# Fitting a minibinder to a phenylacetic acid catabolism protein

A surface that mixes hydrophobic side chains with charged ones poses a chemical problem: a binder must shield the former from water while leaving the latter solvated or paired. This largely helical site on a phenylacetic acid catabolism protein from Bacillales presented that mixture to a 72-residue minibinder.

Target sequence: MMNSTKVNAELITLIETIADNKFILGDRLVEVGVSGPNLEGTLAAIAMAQSELGHARLLYNWGASLKSGKGNKKDVKEQTGKAFDSIVQIEEWIALIAGLYSMNTALCTLIASLTSHQKGSEIELQFNKLAREQEEHILYSKNWALKLLNDGGSIPVRFGRAFKHCEREVITWLKQVEDNRVLIEHDILPVNSNLVDSYMEALIPSLRNEGIINAL

Starting binder: MDEFYALYESAKGEYIDNVNAGDADESDKALNLKTFKMIARRLLRSAERYRGLYDEQEVNAFKALAKATIAS

The predicted pose of the binder on its target:
């Protein structure tokens, strides 16, 4: 069996990447959401911000406990530098919805794979705490994505570009995760998790293919 | 205003839960209070932005609650 320290390092990296992106999305929801198109959008953004920040805190606490081995939970205030550039760069509503939809859809496919493969584990326990809210965020961001795609003028094209920008990092990351030999060898992920394919199948059809995934 | 109160109470509940966790230290408590205040500030600004949709006394009551939280 491979060194448990090495598998913990890879699991911690996965957790921190998820937590960093959720923390930044929560921050962007608070900052950008007040400039939302209407009352409903503003209130939904605040609600999702609370949820995303709560998820980040949970994940930072879990990652910290894996590092310490003593059960000490320290400093959930600090990002670990693993947030995607496209998520950090969100400055307006269209980019916010694109990032929310792409990132939350990717996380849903990853969490589903992890929890189905890791029944009865700490991994299942921790990720199940997020699962219901994660599904709600996908539904809400998908409905907004559909509204933007069916809008007038330049809005559908602007959304498509913002989505493609986020998706490049998401797909690169999902591919790195599904090919992670340490996670596979320690039975955290199955050999053929197909995370990228599952992500693509979950998307609104018109968003699936702008040259990155022609064969899929 | 019911949606504003629901979001406020959700943020308060998370704050209370997190600061009452058995392993919360002073740094954790300060961060959680800051987060709760941040949410309260955004709700306060949104209540003012959309005040025309609601009864004046309802808006003022909610704003007073949010302001008290921010000041705490």

Each design added one mutation to the incumbent, the best binder up to that point. All structures and outcomes described here were predicted by computation, and none was measured in the laboratory.

## 1. Phenylalanine in place of Leu53

Binder Leu53, on helix 2, only grazed target Leu39. With phenylalanine, predicted binding was essentially unchanged, and the incumbent stayed. The ring did rest against Leu39, but that contact apparently added little.

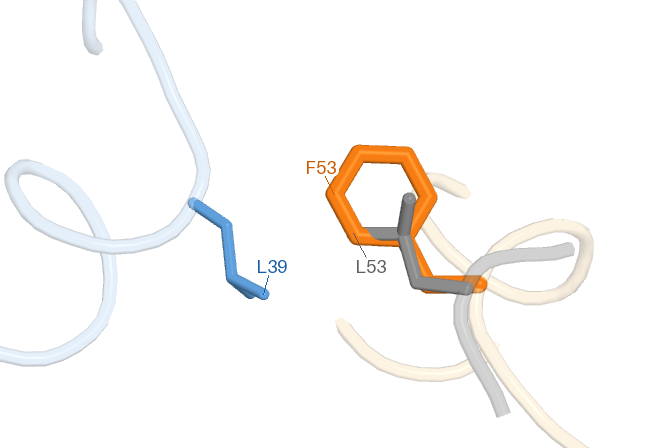
Phenylalanine (orange) in place of binder Leu53 (gray), with target Leu39 (blue). Each close-up shows one of several predicted models, with close polar atoms joined by dashes; a bond that most other predictions lack is treated as absent in the text.

## 2. Phenylalanine in place of Leu43

The binder's Leu43, on helix 2, lay against target Ile46. This design underperformed badly in silico and was dropped. No reliable binding geometry emerged, so crowding by the larger ring was only a possible explanation.

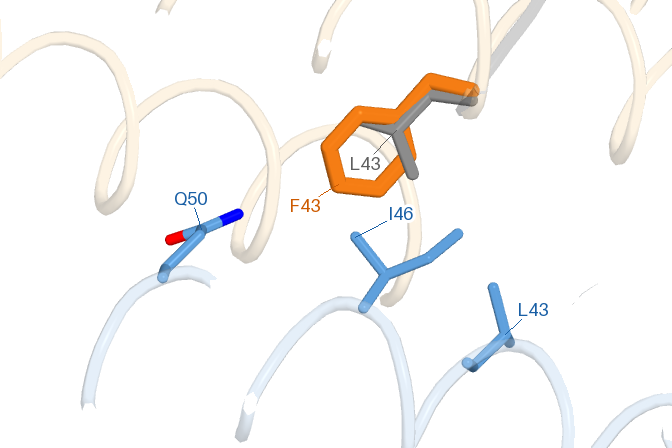
Phenylalanine in place of binder Leu43, overlaid on the earlier pose, with target Leu43, Ile46 and Gln50.

## 3. Glutamine in place of Asn18

On helix 1, binder Asn18 leaned against target Arg57. Lengthening the amide side chain left predicted binding about the same, so asparagine remained. Glutamine scarcely contacted Arg57, suggesting that close packing here mattered little.

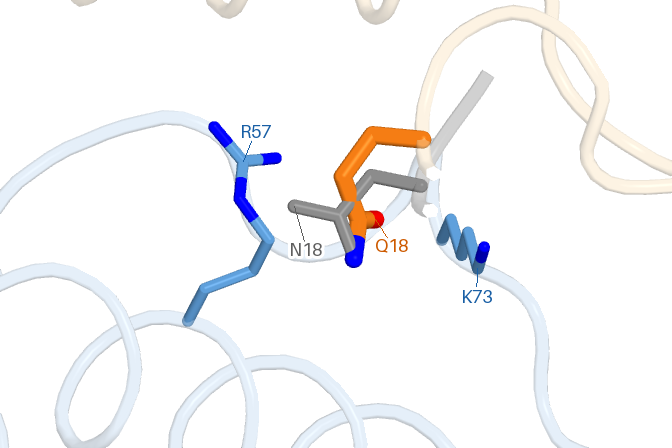
Glutamine in place of binder Asn18, with target Arg57 and Lys73.

## 4. Valine in place of Leu43

This mutation shortened binder Leu43, the partner of target Ile46. Predicted binding was sharply reduced, and leucine was retained. The complex could not be modelled with confidence. Since both larger and smaller hydrophobic residues had fared poorly, the position probably required leucine's particular reach and shape.

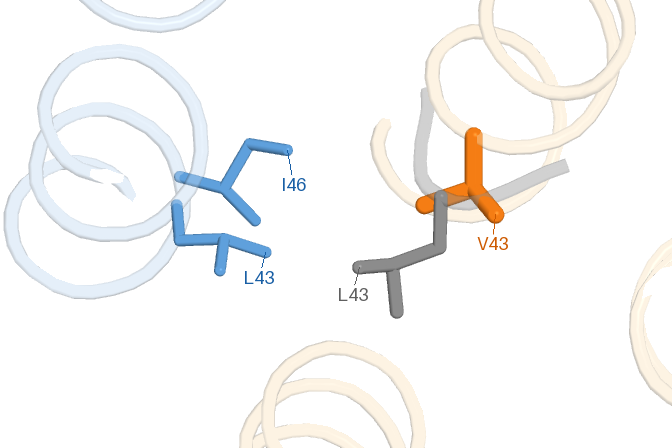
Valine in place of binder Leu43, with target Leu43 and Ile46.

## 5. Glycine in place of Leu7

From helix 1, binder Leu7 touched target Leu43 and Ala47, while its backbone hydrogen-bonded to target Gln50. The glycine design fell far below the incumbent in silico and was discarded. Its placement was uncertain, plausibly because a closely fitted hydrophobic side chain had gone. Glycine may also have loosened the helix.

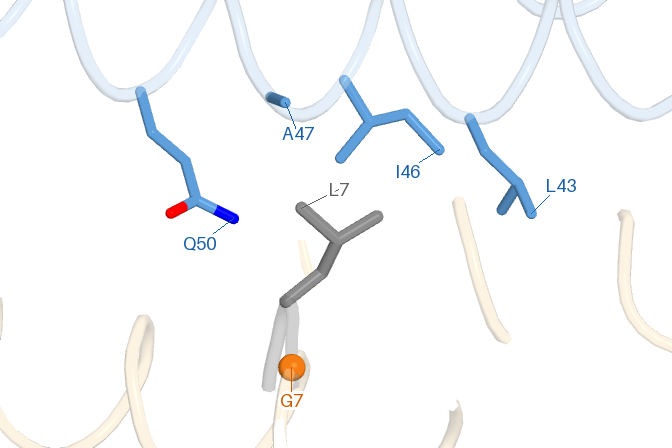
Glycine in place of binder Leu7, overlaid on the earlier pose, with target Leu43, Ile46, Ala47 and Gln50.

## 6. Glutamine in place of Asp25

Asp25, in the binder's loop, formed a salt bridge with target Lys74. Removing its charge made little difference to predicted binding, and the incumbent stood. Glutamine brushed target Lys73, while binder Thr35 gained a hydrogen bond to target Arg57. The salt bridge appeared dispensable.

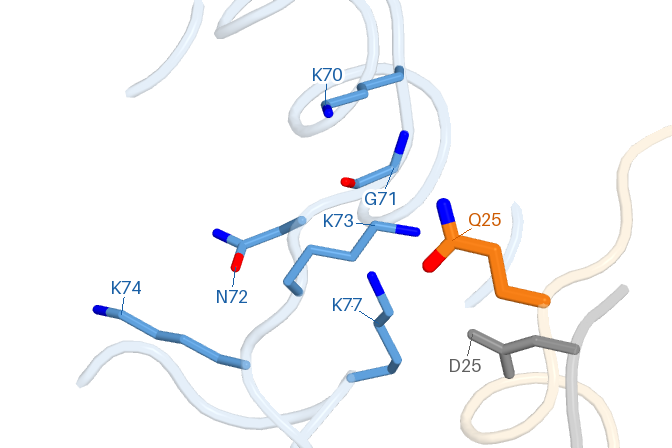
Glutamine in place of binder Asp25, with target residues including Lys73 and Lys74.

## 7. Leucine in place of Phe4

Binder Phe4, early in helix 1, covered target Leu39 and Leu43. Leucine greatly reduced predicted binding and was not kept. There was no dependable model of this complex, but the smaller side chain may have been unable to span both leucines as the ring had.

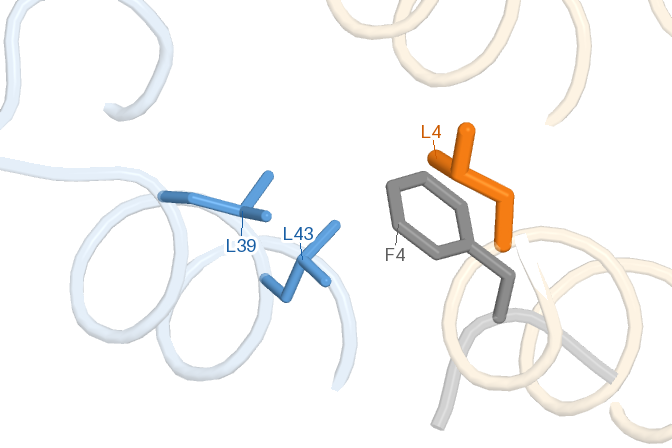
Leucine in place of binder Phe4, with target Leu39 and Leu43.

## 8. Histidine in place of Asp23

The binder's loop residue Asp23 paired with the positive charge of target Lys73. In silico, the histidine design roughly matched the incumbent and did not replace it. Histidine made only glancing contact with target Asn61. The lost salt bridge was probably worth little, as is common where water competes for charges.

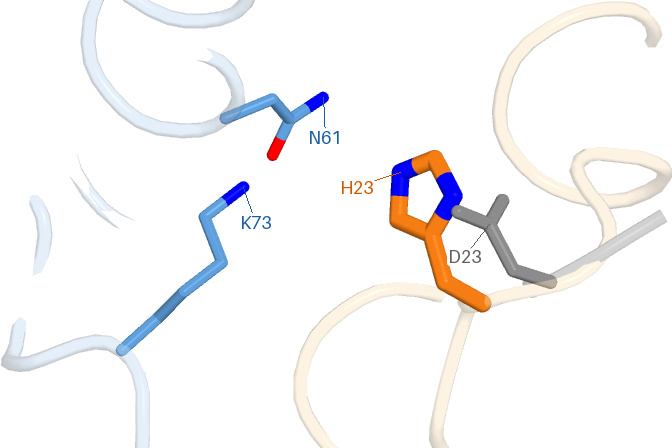
Histidine in place of binder Asp23, with target Asn61 and Lys73.

## 9. Serine in place of Asn32

Binder Asn32, on helix 2, made marginal contact with target Arg57. Serine improved predicted binding, and this design became the incumbent. The new side chain touched Arg57 just as lightly, so the contacts did not explain the gain.

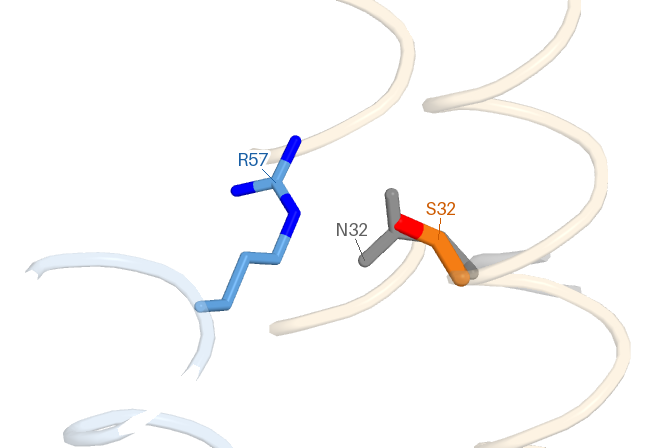
Serine in place of binder Asn32, with target Arg57.

## 10. Tyrosine in place of Ser27

Near the start of helix 2, binder Ser27 skimmed target Lys73. Predicted binding was virtually unchanged by tyrosine, and serine stayed. The ring settled against target Lys77 and Glu78. Meanwhile, target Gln50 exchanged its hydrogen bond with the binder's Leu7 backbone for bonds with the Ser10 backbone and Glu14. These extra contacts seemingly brought no net benefit.

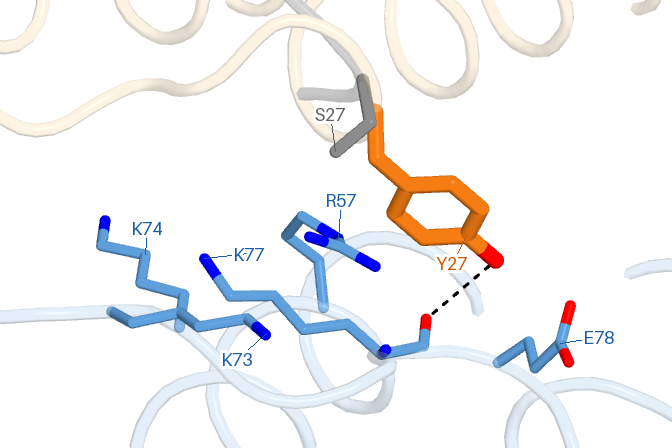
Tyrosine in place of binder Ser27, with target residues including Lys73, Lys77 and Glu78.

## 11. Glycine in place of Asp25

In the incumbent carrying Ser32, binder Asp25 no longer had a consistent target partner. The glycine design outperformed it in silico and was carried forward.

Glycine had no stable contact either, but the interface shifted. Binder Asp28 gained a salt bridge with target Arg57, and binder Ser27 met target Asp75. The backbone hydrogen bond to target Gln50 passed from binder Leu7 to Ser10. Binder Met38 and Arg42 lost their contacts with target Val30 and Glu31, respectively. Glycine's backbone freedom may have let the loop and adjoining helices settle differently, which glutamine would not have offered.

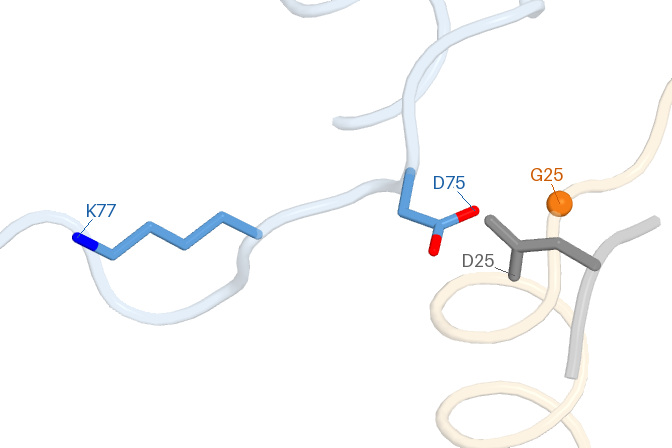
Glycine in place of binder Asp25, with target Asp75 and Lys77.

## 12. Phenylalanine in place of Leu7

Binder Leu7 now nestled among target Leu43, Ile46 and Ala47. A large reduction in predicted binding followed the mutation, which was rejected. The binder could not be placed reliably. Together with the glycine result, this suggested a space that had to be filled without being overfilled.

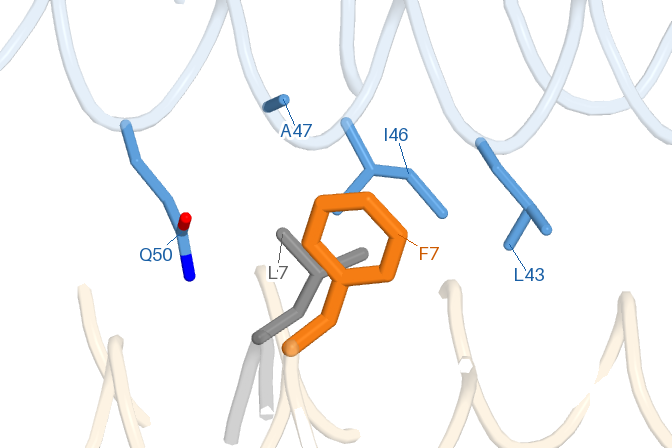
Phenylalanine in place of binder Leu7, with target Leu43, Ile46, Ala47 and Gln50.

## 13. Isoleucine in place of Thr35

Binder Thr35, on helix 2, sat against the target's Leu53. The isoleucine design outperformed the incumbent by a wide margin in silico and succeeded it.

Isoleucine kept the same partner. Elsewhere, binder Arg45 gained a salt bridge with target Glu31, and binder Ser27 left target Asp75. Isoleucine branches like threonine but carries hydrocarbon instead of a hydroxyl, so it probably suited the target leucine better and avoided burying a polar group.

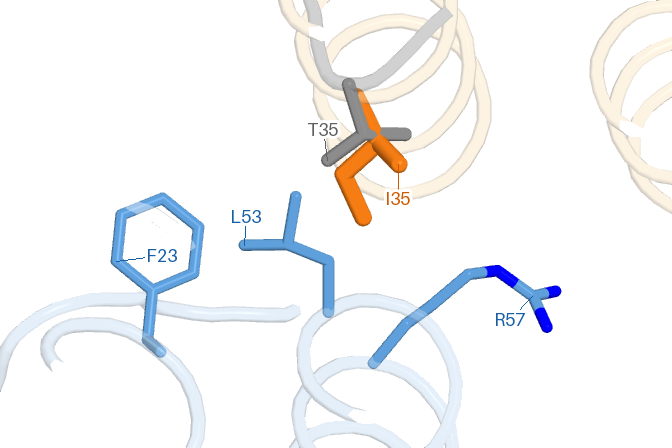
Isoleucine in place of binder Thr35, with target Phe23, Leu53 and Arg57.

## 14. Arginine in place of Tyr50

Late in helix 2, binder Tyr50 hydrogen-bonded to the backbone of target Asn38 and Leu39, and lay against both residues and Thr42. Arginine reduced predicted binding, so tyrosine remained.

The new side chain kept the Asn38 bond and Leu39 packing, and added a hydrogen bond to Thr42. However, it lost the Leu39 backbone bond and the packing against Asn38 and Thr42. A flexible, charged chain seemed a poor substitute for a rigid ring tipped with a hydroxyl.

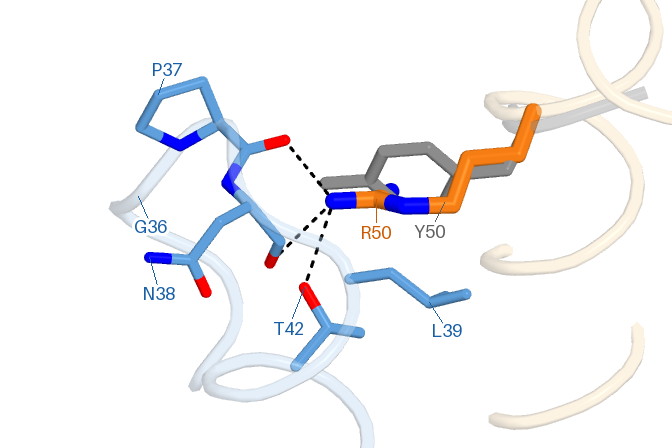
Arginine in place of binder Tyr50, with target residues including Asn38, Leu39 and Thr42.

## 15. Glycine in place of Arg42

Binder Arg42, on helix 2, contacted target Val30, Val34 and Ile46, hydrogen-bonded to the Val30 backbone, and again formed a salt bridge with Glu31. Removing its side chain improved predicted binding, giving a new incumbent.

Glycine hardly reached those three hydrophobic residues. However, binder Arg41 paired with target Glu31, while binder Arg45 and Lys34 gained packing against target Val34 and Phe23, respectively. Binder Asp28 lost contact with target Val76. Despite its many interactions, the bulky arginine may have kept its neighbours from seating well.

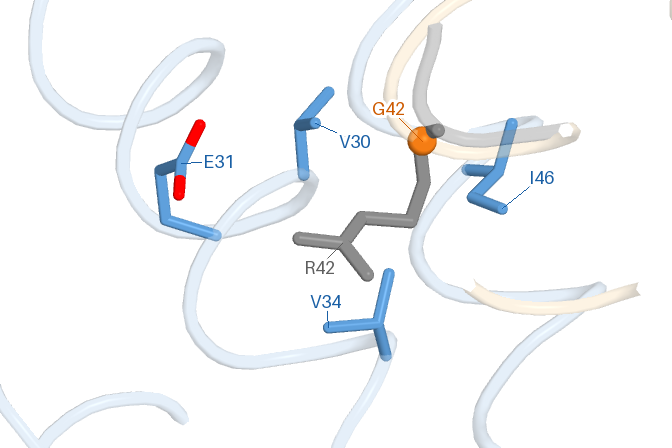
Glycine in place of binder Arg42, with target Val30, Glu31, Val34 and Ile46.

## 16. Glutamate in place of Ser27

Binder Ser27 now touched target Val76 and hydrogen-bonded to its backbone. With glutamate, predicted binding stayed about level, and the incumbent held. The packing persisted without the hydrogen bond. As with tyrosine, the result pointed to a tolerant position.

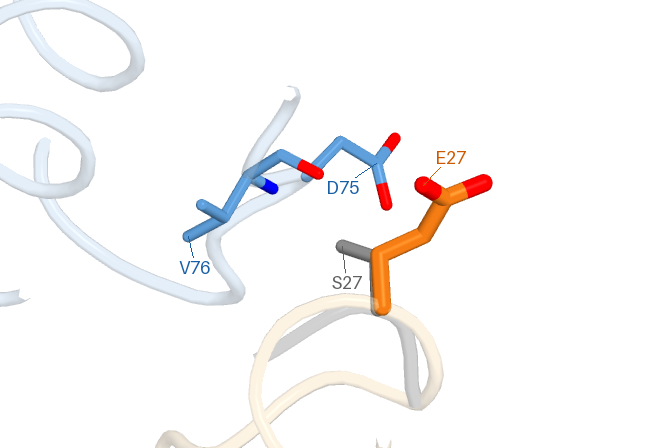
Glutamate in place of binder Ser27, with target Asp75 and Val76.

## What this target wants from a binder

The best overall was design 15, which combined Gly25, Ser32, Ile35 and Gly42. It far outperformed the starting binder in silico, and its interface was modelled with confidence.

Final binder: MDEFYALYESAKGEYIDNVNAGDAGESDKALSLKIFKMIARGLLRSAERYRGLYDEQEVNAFKALAKATIAS

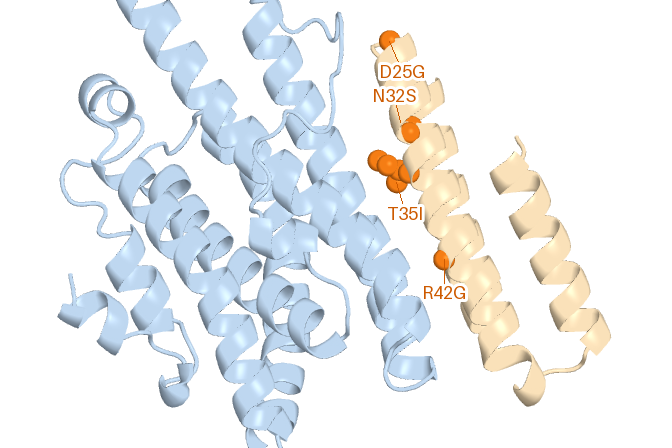
The final complex, with the target pale blue, the binder pale orange and the side chains that differ from the start as orange spheres.

The predictions favored a closely fitted hydrophobic centre, with binder Phe4, Leu7 and Leu43 covering the target patch of Leu39, Leu43, Ile46 and Ala47. Among the residues tried, they preferred an aromatic ring at binder position 4 and leucine at 7 and 43. They also favored isoleucine at 35, against target Leu53, and tyrosine at 50, where packing came with hydrogen bonds to the target backbone.

Small residues were preferred at binder positions 25, 32 and 42, possibly for flexibility at 25 and clearance at 42. The mutations tried at 18, 23, 27 and 53 made little difference. The predictions argued against resizing the central leucines, giving up the rings at 4 and 50, or judging a side chain simply by how many contacts it made.